Target, replication initiation protein from Pseudomonadota: DDLHFGVRIAGKERAILAKYIQFNQPHAMFWLGFDVDRIGAAIDWSDRNAPAPTLTITNPENGHAHLLYALKTSVRTAPNGKMKPLKYAAAVENALRKKLGADTGYSGLICKNPNHCHWKIAVWQ

Starting nanobody, numbered sequentially along the chain: QVQLVESGGGLVQPGGSLRLSCVASGFTSEELSTLSMGWFRQAPGKEREGLSLIYLNSGGSTSYSDSVKGRFTISRDNAKNTVYLQMNSLKPEDTAVYYCVAYPAWEYYGKNYWGQGTQVTVSS

Here is the predicted structure of the unmutated complex.
Amino acid sequence: DDLHFGVRIAGKERAILAKYIQFNQPHAMFWLGFDVDRIGAAIDWSDRNAPAPTLTITNPENGHAHLLYALKTSVRTAPNGKMKPLKYAAAVENALRKKLGADTGYSGLICKNPNHCHWKIAVWQ
Amino acid sequence: QVQLVESGGGLVQPGGSLRLSCVASGFTSEELSTLSMGWFRQAPGKEREGLSLIYLNSGGSTSYSDSVKGRFTISRDNAKNTVYLQMNSLKPEDTAVYYCVAYPAWEYYGKNYWGQGTQVTVSS
């Protein structure tokens, strides 16, 4: 999958992995990503009436996290993509951002690399 | 069965100190090896806010909210499966119910576990 093939820790491989990765393909969306800049970002989604993310990726130095939600069916973002799935995905993204109190300035293009040893990862789904 | 039990709350005057404890039980040894723990608080009528977390599987790294950085210190005694919050220079705005939280890392589908809370009241 696009977030690497399962989360694992290997000594030398961890040392050479990039801290940040692009989590969707250039022409297809598999994930919705959110940037939550507060202590406890990885776990307080449940207080906000939000669904559990697929995984959370936390900076242990400040507690801020990226929350990723896997889509059941990818949404094509290239010119040959359908408009209805794009509008639905955008509506879901906007609603989740509000529920999570996530950063509105986050581009949604890159996230913390869950395979990098610097980050704290939790898998919820 | 997993339990988190907080203790150490109470009434204290402004400028005072308290040390909260949270004892974790019921986790498997594998869960404990990746367990992150920390503290939230909730004042009446407000959202529960995160204060500090300690991340066991990240070498024991700690993080603090700006509202408590420099005044509160989180620490953990792995032999006792206990996390502490040393609270110094307490202010009336620190009055809240303080909750312990724990969640295991990535090898297990996550559940966040919350204690029942301990009241801290800071008043003259």
């Amino acid at each position: 999958d696009d977030l690497h093939f399962g989360v694992r820790i290997a000594g030398k491989e961890r040392a050479i992995l990039a801290k940040y990765i692009q989590f969707n393909q250039p022409h297809a969306m598999f994930w919705l990503g959110f940037d939550v800049d507060r202590i406890g970002a990885a776990i307080d989604w449940s207080d906000r009436n939000a669904p559990a993310p697929t995984l959370t990726i936390t900076n242990p130095e400040n507690g801020h996290a990226h929350l990723l939600y896997a889509l059941k069916t990818s949404v094509r973002t290239a010119p040959n993509g359908k408009m209805k799935p794009l509008k639905y995905a955008a509506a879901v993204e906007n609603a989740l951002r509000k529920k999570l109190g996530a950063d509105t300035g986050y581009s949604g293009l890159i996230c913390k690399n869950p395979n990098h040893c610097h980050w704290k990862i939790a898998v919820w789904q | 069965q997993v339990q988190l039990v907080e203790s150490g709350g109470g009434l204290v005057q402004p400028g005072g100190s308290l040390r909260l404890s949270c004892v974790a039980s019921g986790f498997t040894s594998e869960e404990l090896s990746t367990l992150s723990m920390g503290w939230f608080r909730q004042a009446p009528g407000k959202e529960r806010e995160g204060l500090s977390l300690i991340y066991l599987n990240s070498g024991g790294s700690t993080s603090y909210s700006d509202s408590v950085k420099g005044r509160f210190t989180i620490s953990r005694d792995n032999a006792k499966n206990t996390v502490y919050l040393q609270m110094n220079s307490l202010k009336p705005e620190d009055t809240a119910v303080y909750y312990c939280v724990a969640y295991p890392a990535w090898e297990y589908y996550g559940k966040n576990y919350w204690g029942q809370g301990t009241q801290v009241t800071v008043s003259s």

All structures here are computer models, and the effects on binding are predicted from them rather than measured.

## Mutant 1

Problem: What does Tyr103Leu + Trp106Ile + Tyr109Arg, in the binder's CDR3 loop, do to the starting design?

Solution: Predicted affinity decreases sharply. Tyr103 originally rests against target Ile43, Lys120, Ala122 and Trp124, Trp106 against target Val7, Arg8, Ile9 and Ile121, and Tyr109 against target Val123 and Gln125. Removing these rings may cost too much packing, but the model cannot place the mutant reliably.

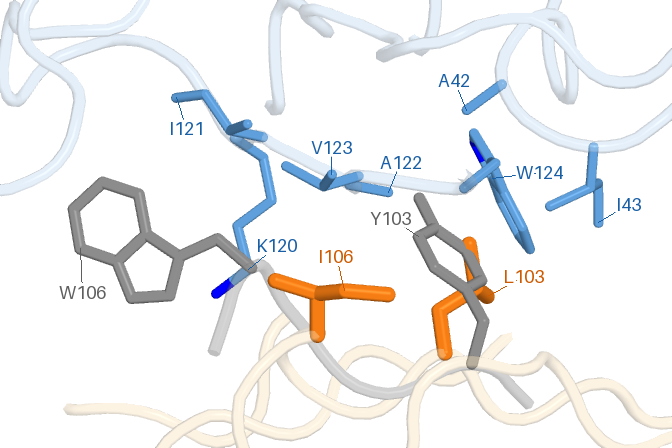
Trp106Ile + Tyr103Leu near target Ile43, Ile121 and Trp124, with old side chains gray, new ones orange and target residues blue. Dashes in these pictures mark polar contacts in a single prediction; the discussion ignores those that don't recur across predictions.

## Mutant 2

Problem: How does Pro104Leu + Glu107Asn + Tyr109Arg, also in CDR3, compare with the start?

Solution: It comes out ahead in the prediction and becomes the running best. Position 104 grazes target Ala122 instead of Lys120, position 107 still has no lasting partner, and Arg109 keeps target Gln125 but gives up Val123. These contacts do not explain the gain.

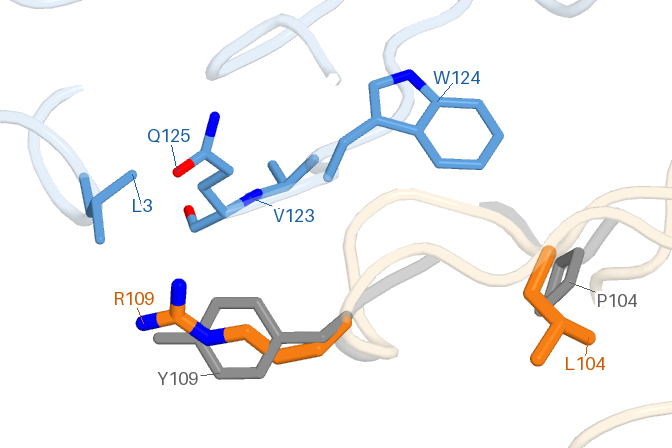
Tyr109Arg + Pro104Leu with target Val123, Trp124 and Gln125.

## Mutant 3

Problem: What follows from Leu53Tyr + Tyr103Lys, in CDR2 and CDR3?

Solution: The mutant scores far below the running best, with no dependable binding geometry. Beforehand, Leu53 meets target Ile39, and Tyr103 covers target Ala42, Ile43, Ala122 and Trp124. Charged lysine probably suits that nonpolar patch poorly, though extra bulk at 53 may contribute.

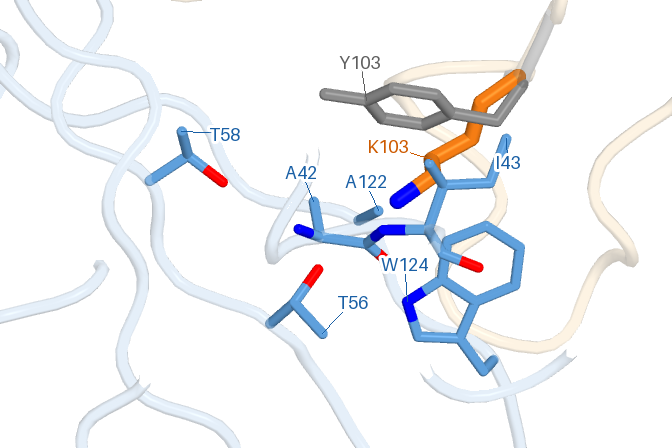
Tyr103Lys, overlaid on the earlier pose, with target Ile43, Ala122 and Trp124.

## Mutant 4

Problem: How does CDR3 respond to Arg109Tyr + Gly110Leu?

Solution: The binder is much less likely to bind, by the model, and its placement is uncertain. In the running best, Arg109 touches target Gln125 and Gly110 forms a backbone hydrogen bond with target Val123. Since the start accommodates Tyr109, suspicion falls on leucine crowding the closely paired backbones.

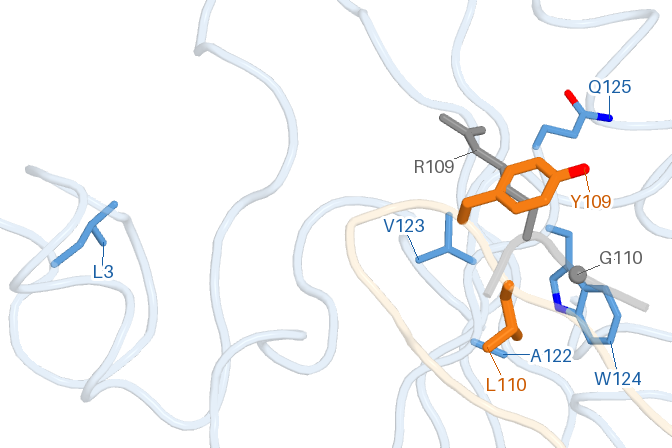
Gly110Leu + Arg109Tyr beside target Val123 and Gln125.

## Mutant 5

Problem: Where does Asn57Leu + Ser61Asn + Tyr103Leu + Arg109Tyr rank?

Solution: It falls far behind in the prediction, and its contacts cannot be assigned. Before mutation, Asn57 and Ser61 in CDR2 brush target Lys120 and lean on Pro60, respectively, while Arg109 meets target Gln125. Leu103 is nonpolar but may be too small to cover the target's Ile43 patch as tyrosine does, although its effect is not isolated.

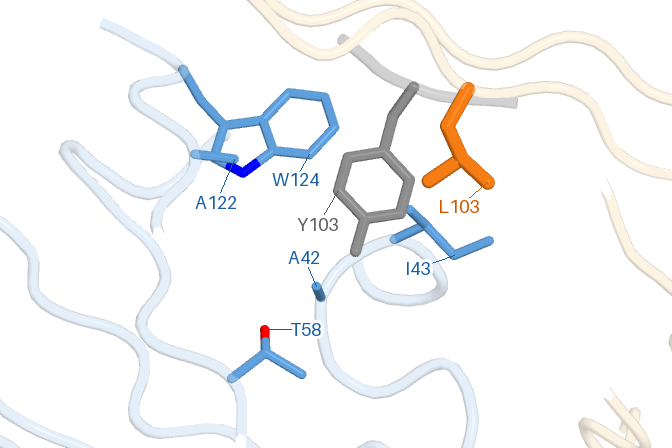
Tyr103Leu with target Ala42, Ile43 and Trp124.

## Mutant 6

Problem: What is the effect of Asn57Glu + Ala105Leu + Trp106Met + Asn112Val?

Solution: The modelled interface improves, making this the running best. In CDR3, Val112 gives up asparagine's hydrogen bond to target Ser46 but adds Trp45 to its contacts with Ile43 and Trp124. Leu105 reaches target Lys120, whereas alanine only skims Ile121. Met106 retains the backbone bond to target Ile121 but loses Val123, and Glu57 has no persistent contact. Added nonpolar packing plausibly outweighs the losses.

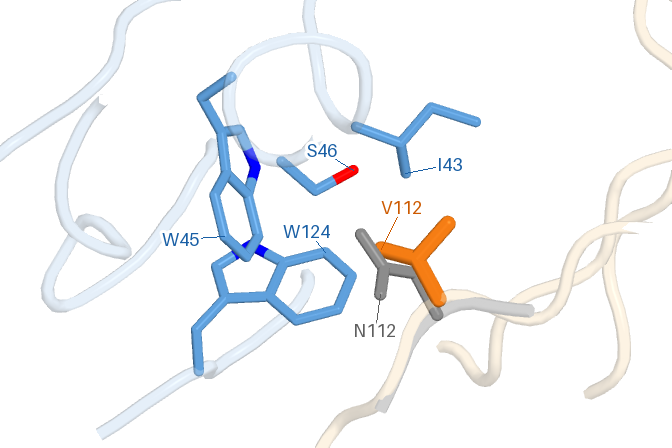
Asn112Val with target Ile43, Trp45, Ser46 and Trp124.

## Mutant 7

Problem: How does Val101Thr + Tyr103Lys fare in CDR3?

Solution: Predicted affinity drops steeply, and no reliable complex emerges. Val101 and Tyr103 both press on target Ile43 in the running best. A hydroxyl and a charge there would be costly to shield from water, which may explain the result.

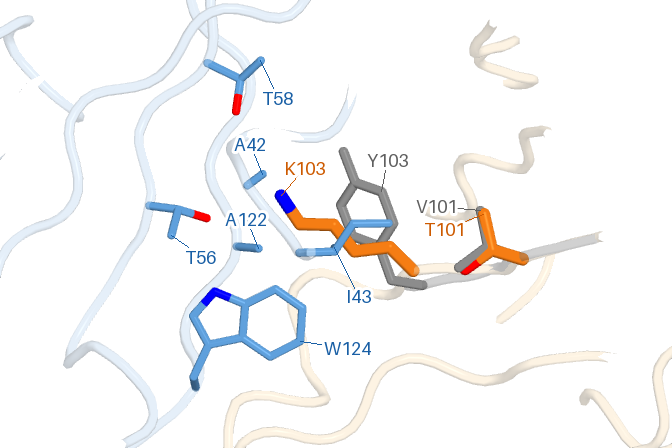
Tyr103Lys + Val101Thr, overlaid on the earlier pose, near target Ile43 and Trp124.

## Mutant 8

Problem: What happens with Leu53Asn + Tyr103Ala + Gly110Val?

Solution: This combination scores far below the running best and cannot be positioned with confidence. Leu53 has only glancing contact with target Ile39 and Gly40 to lose. Likelier causes are removing the Tyr103 ring from the nonpolar patch and adding a branched side chain where Gly110 pairs with target Val123.

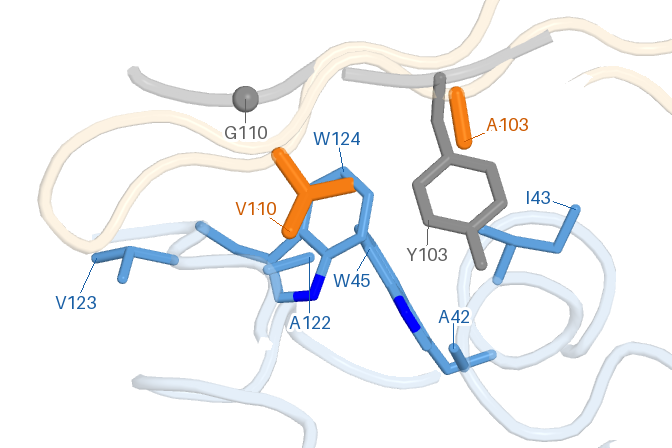
Tyr103Ala + Gly110Val, overlaid on the earlier pose, with target Ile43, Val123 and Trp124.

## Mutant 9

Problem: What does the model make of Gly110Ile + Val112Asn?

Solution: It finds binding much less likely and settles on no clear arrangement. The mutations affect Gly110's backbone bond to target Val123 and Val112's packing against target Ile43, Trp45 and Trp124. Earlier designs accommodate Asn112, so bulk at 110 is the stronger suspect.

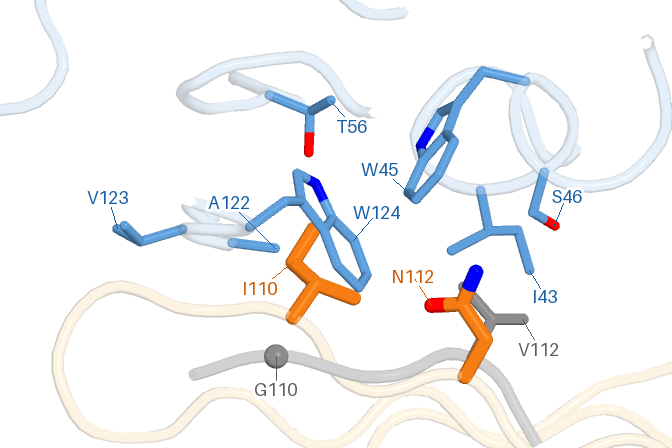
Val112Asn + Gly110Ile, overlaid on the earlier pose, near target Trp45, Val123 and Trp124.

## Mutant 10

Problem: How does Leu104Ile + Tyr108Phe + Arg109Ile + Gly110Tyr compare?

Solution: It comes out far behind in the prediction, without a trustworthy structure. Leu104 only brushes target Ala122, as Tyr108 and Arg109 do Val123. Gly110 is again replaced, consistent with little room for a side chain where its backbone meets target Val123.

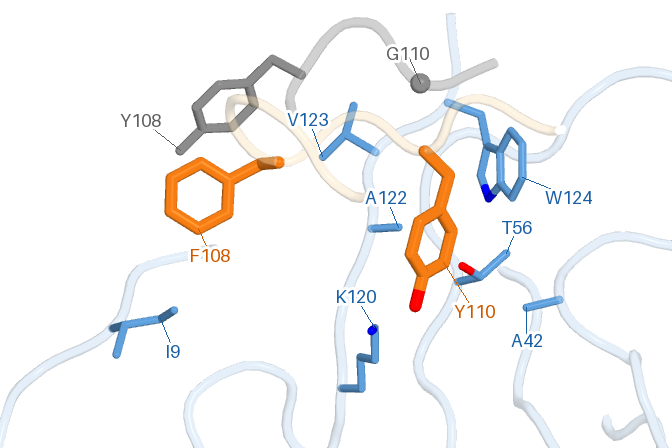
Gly110Tyr + Tyr108Phe with target Ala122, Val123 and Trp124.

## Mutant 11

Problem: What comes of Tyr55Gly + Leu104Ile + Tyr108Thr + Arg109His?

Solution: The modelled interface deteriorates. In CDR2, Tyr55 lies against target Pro60 and Lys120, contacts that vanish with glycine. Ile104 loses touch with the target, His109 still grazes target Val123, and framework Glu47 loses its salt bridge to target Arg48. Thr108 gains a backbone bond to target Val123, apparently too little to compensate.

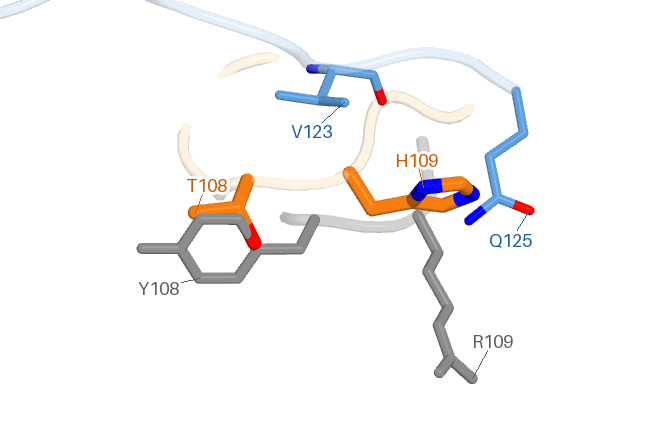
Tyr108Thr + Arg109His near target Val123 and Gln125, with the old binder overlaid on the new pose.

## Mutant 12

Problem: What does Met106Ile + Val112Pro do in CDR3?

Solution: Predicted affinity increases, and this becomes the running best. Pro112 keeps valine's contacts with target Ile43, Trp45 and Trp124 and adds Ser46, suggesting that its compact ring fits well. Ile106 packs against target Val123 instead of pairing with Ile121. Backbone bonding to target Val123 passes from Gly110 to Leu105 and Asn107, so the gain may reflect a rearranged loop.

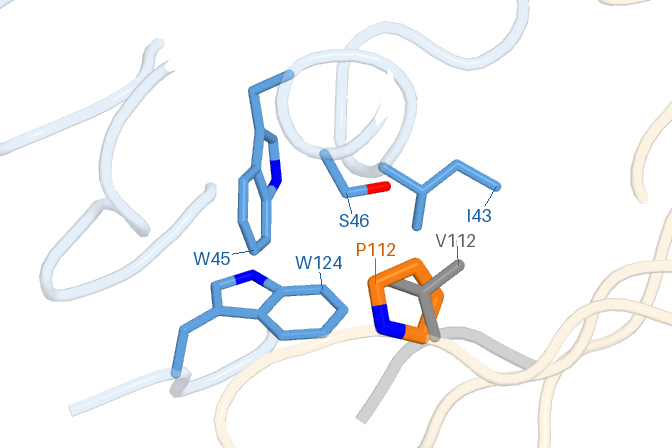
Val112Pro with target Ile43, Trp45, Ser46 and Trp124.

## Mutant 13

Problem: Where does Tyr55Gln + Tyr103Arg + Leu104Gln land?

Solution: It scores far below the running best, and its binding mode is unresolved. Beforehand, Tyr55 spans target Thr58, Pro60 and Lys120, Tyr103 covers target Ile43, Ala122 and Trp124, and Leu104 skims that same alanine. Flexible polar side chains probably cannot replace the broad faces of the rings.

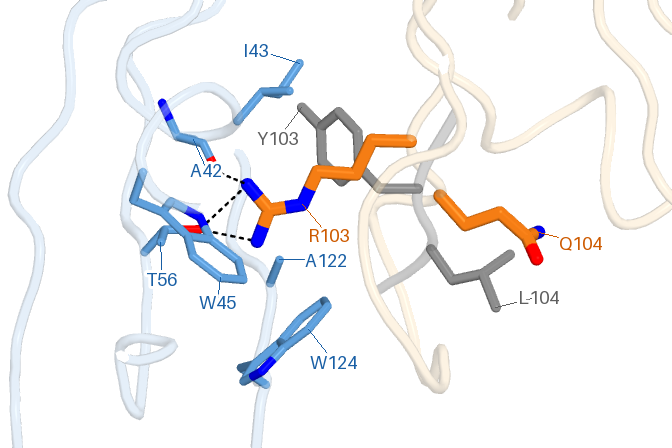
Tyr103Arg + Leu104Gln near target Ile43, Ala122 and Trp124.

## Mutant 14

Problem: How does Leu105Thr + Asn107Val + Pro112Tyr affect the complex?

Solution: The modelled interface deteriorates greatly. Thr105 and Val107 lose their predecessors' hydrogen bonds to target Val123, along with close packing on Ile121 and Trp124, while Gly110 resumes its backbone bond. Tyr112 touches the same residues as proline, though its size may displace the loop. Tyr55 and Tyr103 also lose some contact.

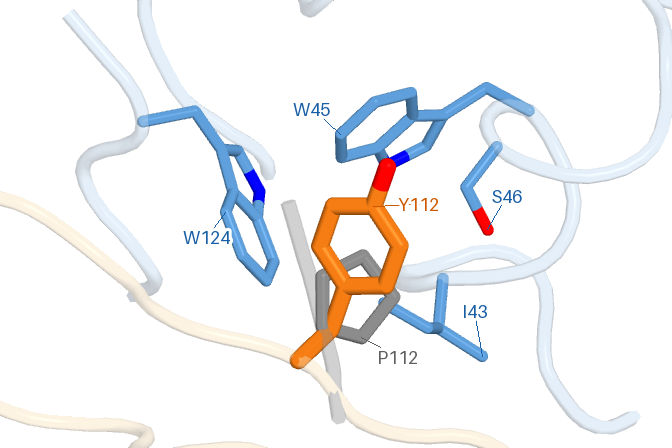
Pro112Tyr with target Ile43, Trp45, Ser46 and Trp124.

## Mutant 15

Problem: What about Leu105Ala + Asn107Asp + Pro112Asn at the same positions?

Solution: Predicted affinity decreases relative to the running best. Ala105 and Asp107 keep their backbone bonds to target Val123, but alanine no longer reaches target Ile121, and aspartate lacks the amide hydrogen that asparagine can donate to the target backbone. Asn112 hydrogen-bonds to target Ile43 and Ser46 but leaves Trp45. The preserved backbone pairing may explain why the loss is milder than in the previous mutant.

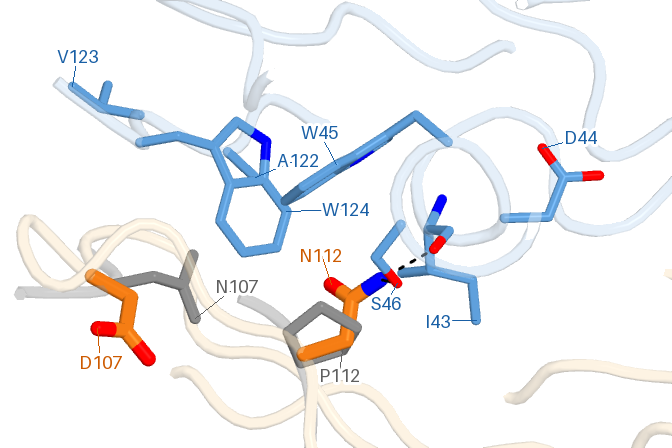
Pro112Asn + Asn107Asp with target Ile43, Ser46, Val123 and Trp124.

## What the target wants

Mutant 12 ranks best overall, scoring far above the start with a confidently predicted interface. It carries Asn57Glu + Pro104Leu + Ala105Leu + Trp106Ile + Glu107Asn + Tyr109Arg + Asn112Pro.

Its sequence: QVQLVESGGGLVQPGGSLRLSCVASGFTSEELSTLSMGWFRQAPGKEREGLSLIYLESGGSTSYSDSVKGRFTISRDNAKNTVYLQMNSLKPEDTAVYYCVAYLLINYRGKPYWGQGTQVTVSS

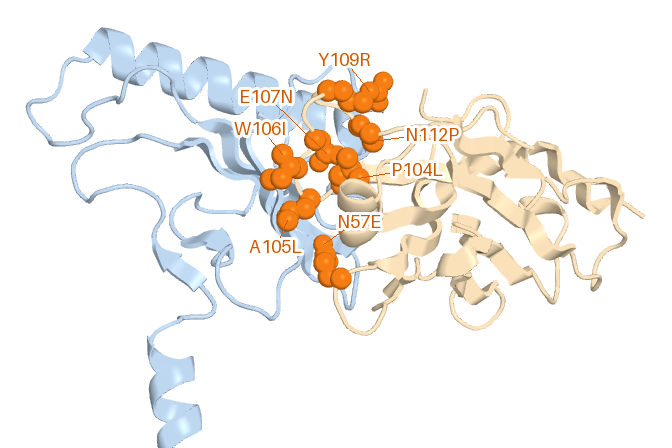
The final complex, with the target pale blue, the binder pale orange and side chains that differ from the start as orange spheres.

The predictions favor nonpolar cover around target Ile43 and Trp124: aromatic Phe40 and Tyr103, small Val101, and compact proline or valine at 112. They also favor CDR3 backbone pairing with target Val123, supported by aliphatic Leu105 and Ile106 and the amide of Asn107. Around this core, the Tyr55 ring lies on target Pro60 and Lys120, while binder Glu47, Arg48 and Glu57 form salt bridges with target Arg48, Asp47 and Lys120, respectively.

Because mutations come in groups, individual preferences remain inferences. Still, every mutant replacing Tyr103 or Gly110 falls far behind, although Gly110 is tested only before the backbone pairing shifts. The predictions argue against those replacements, against removing the Tyr55 ring, and against combining smaller residues at 105 with the loss of Asn107 and Pro112.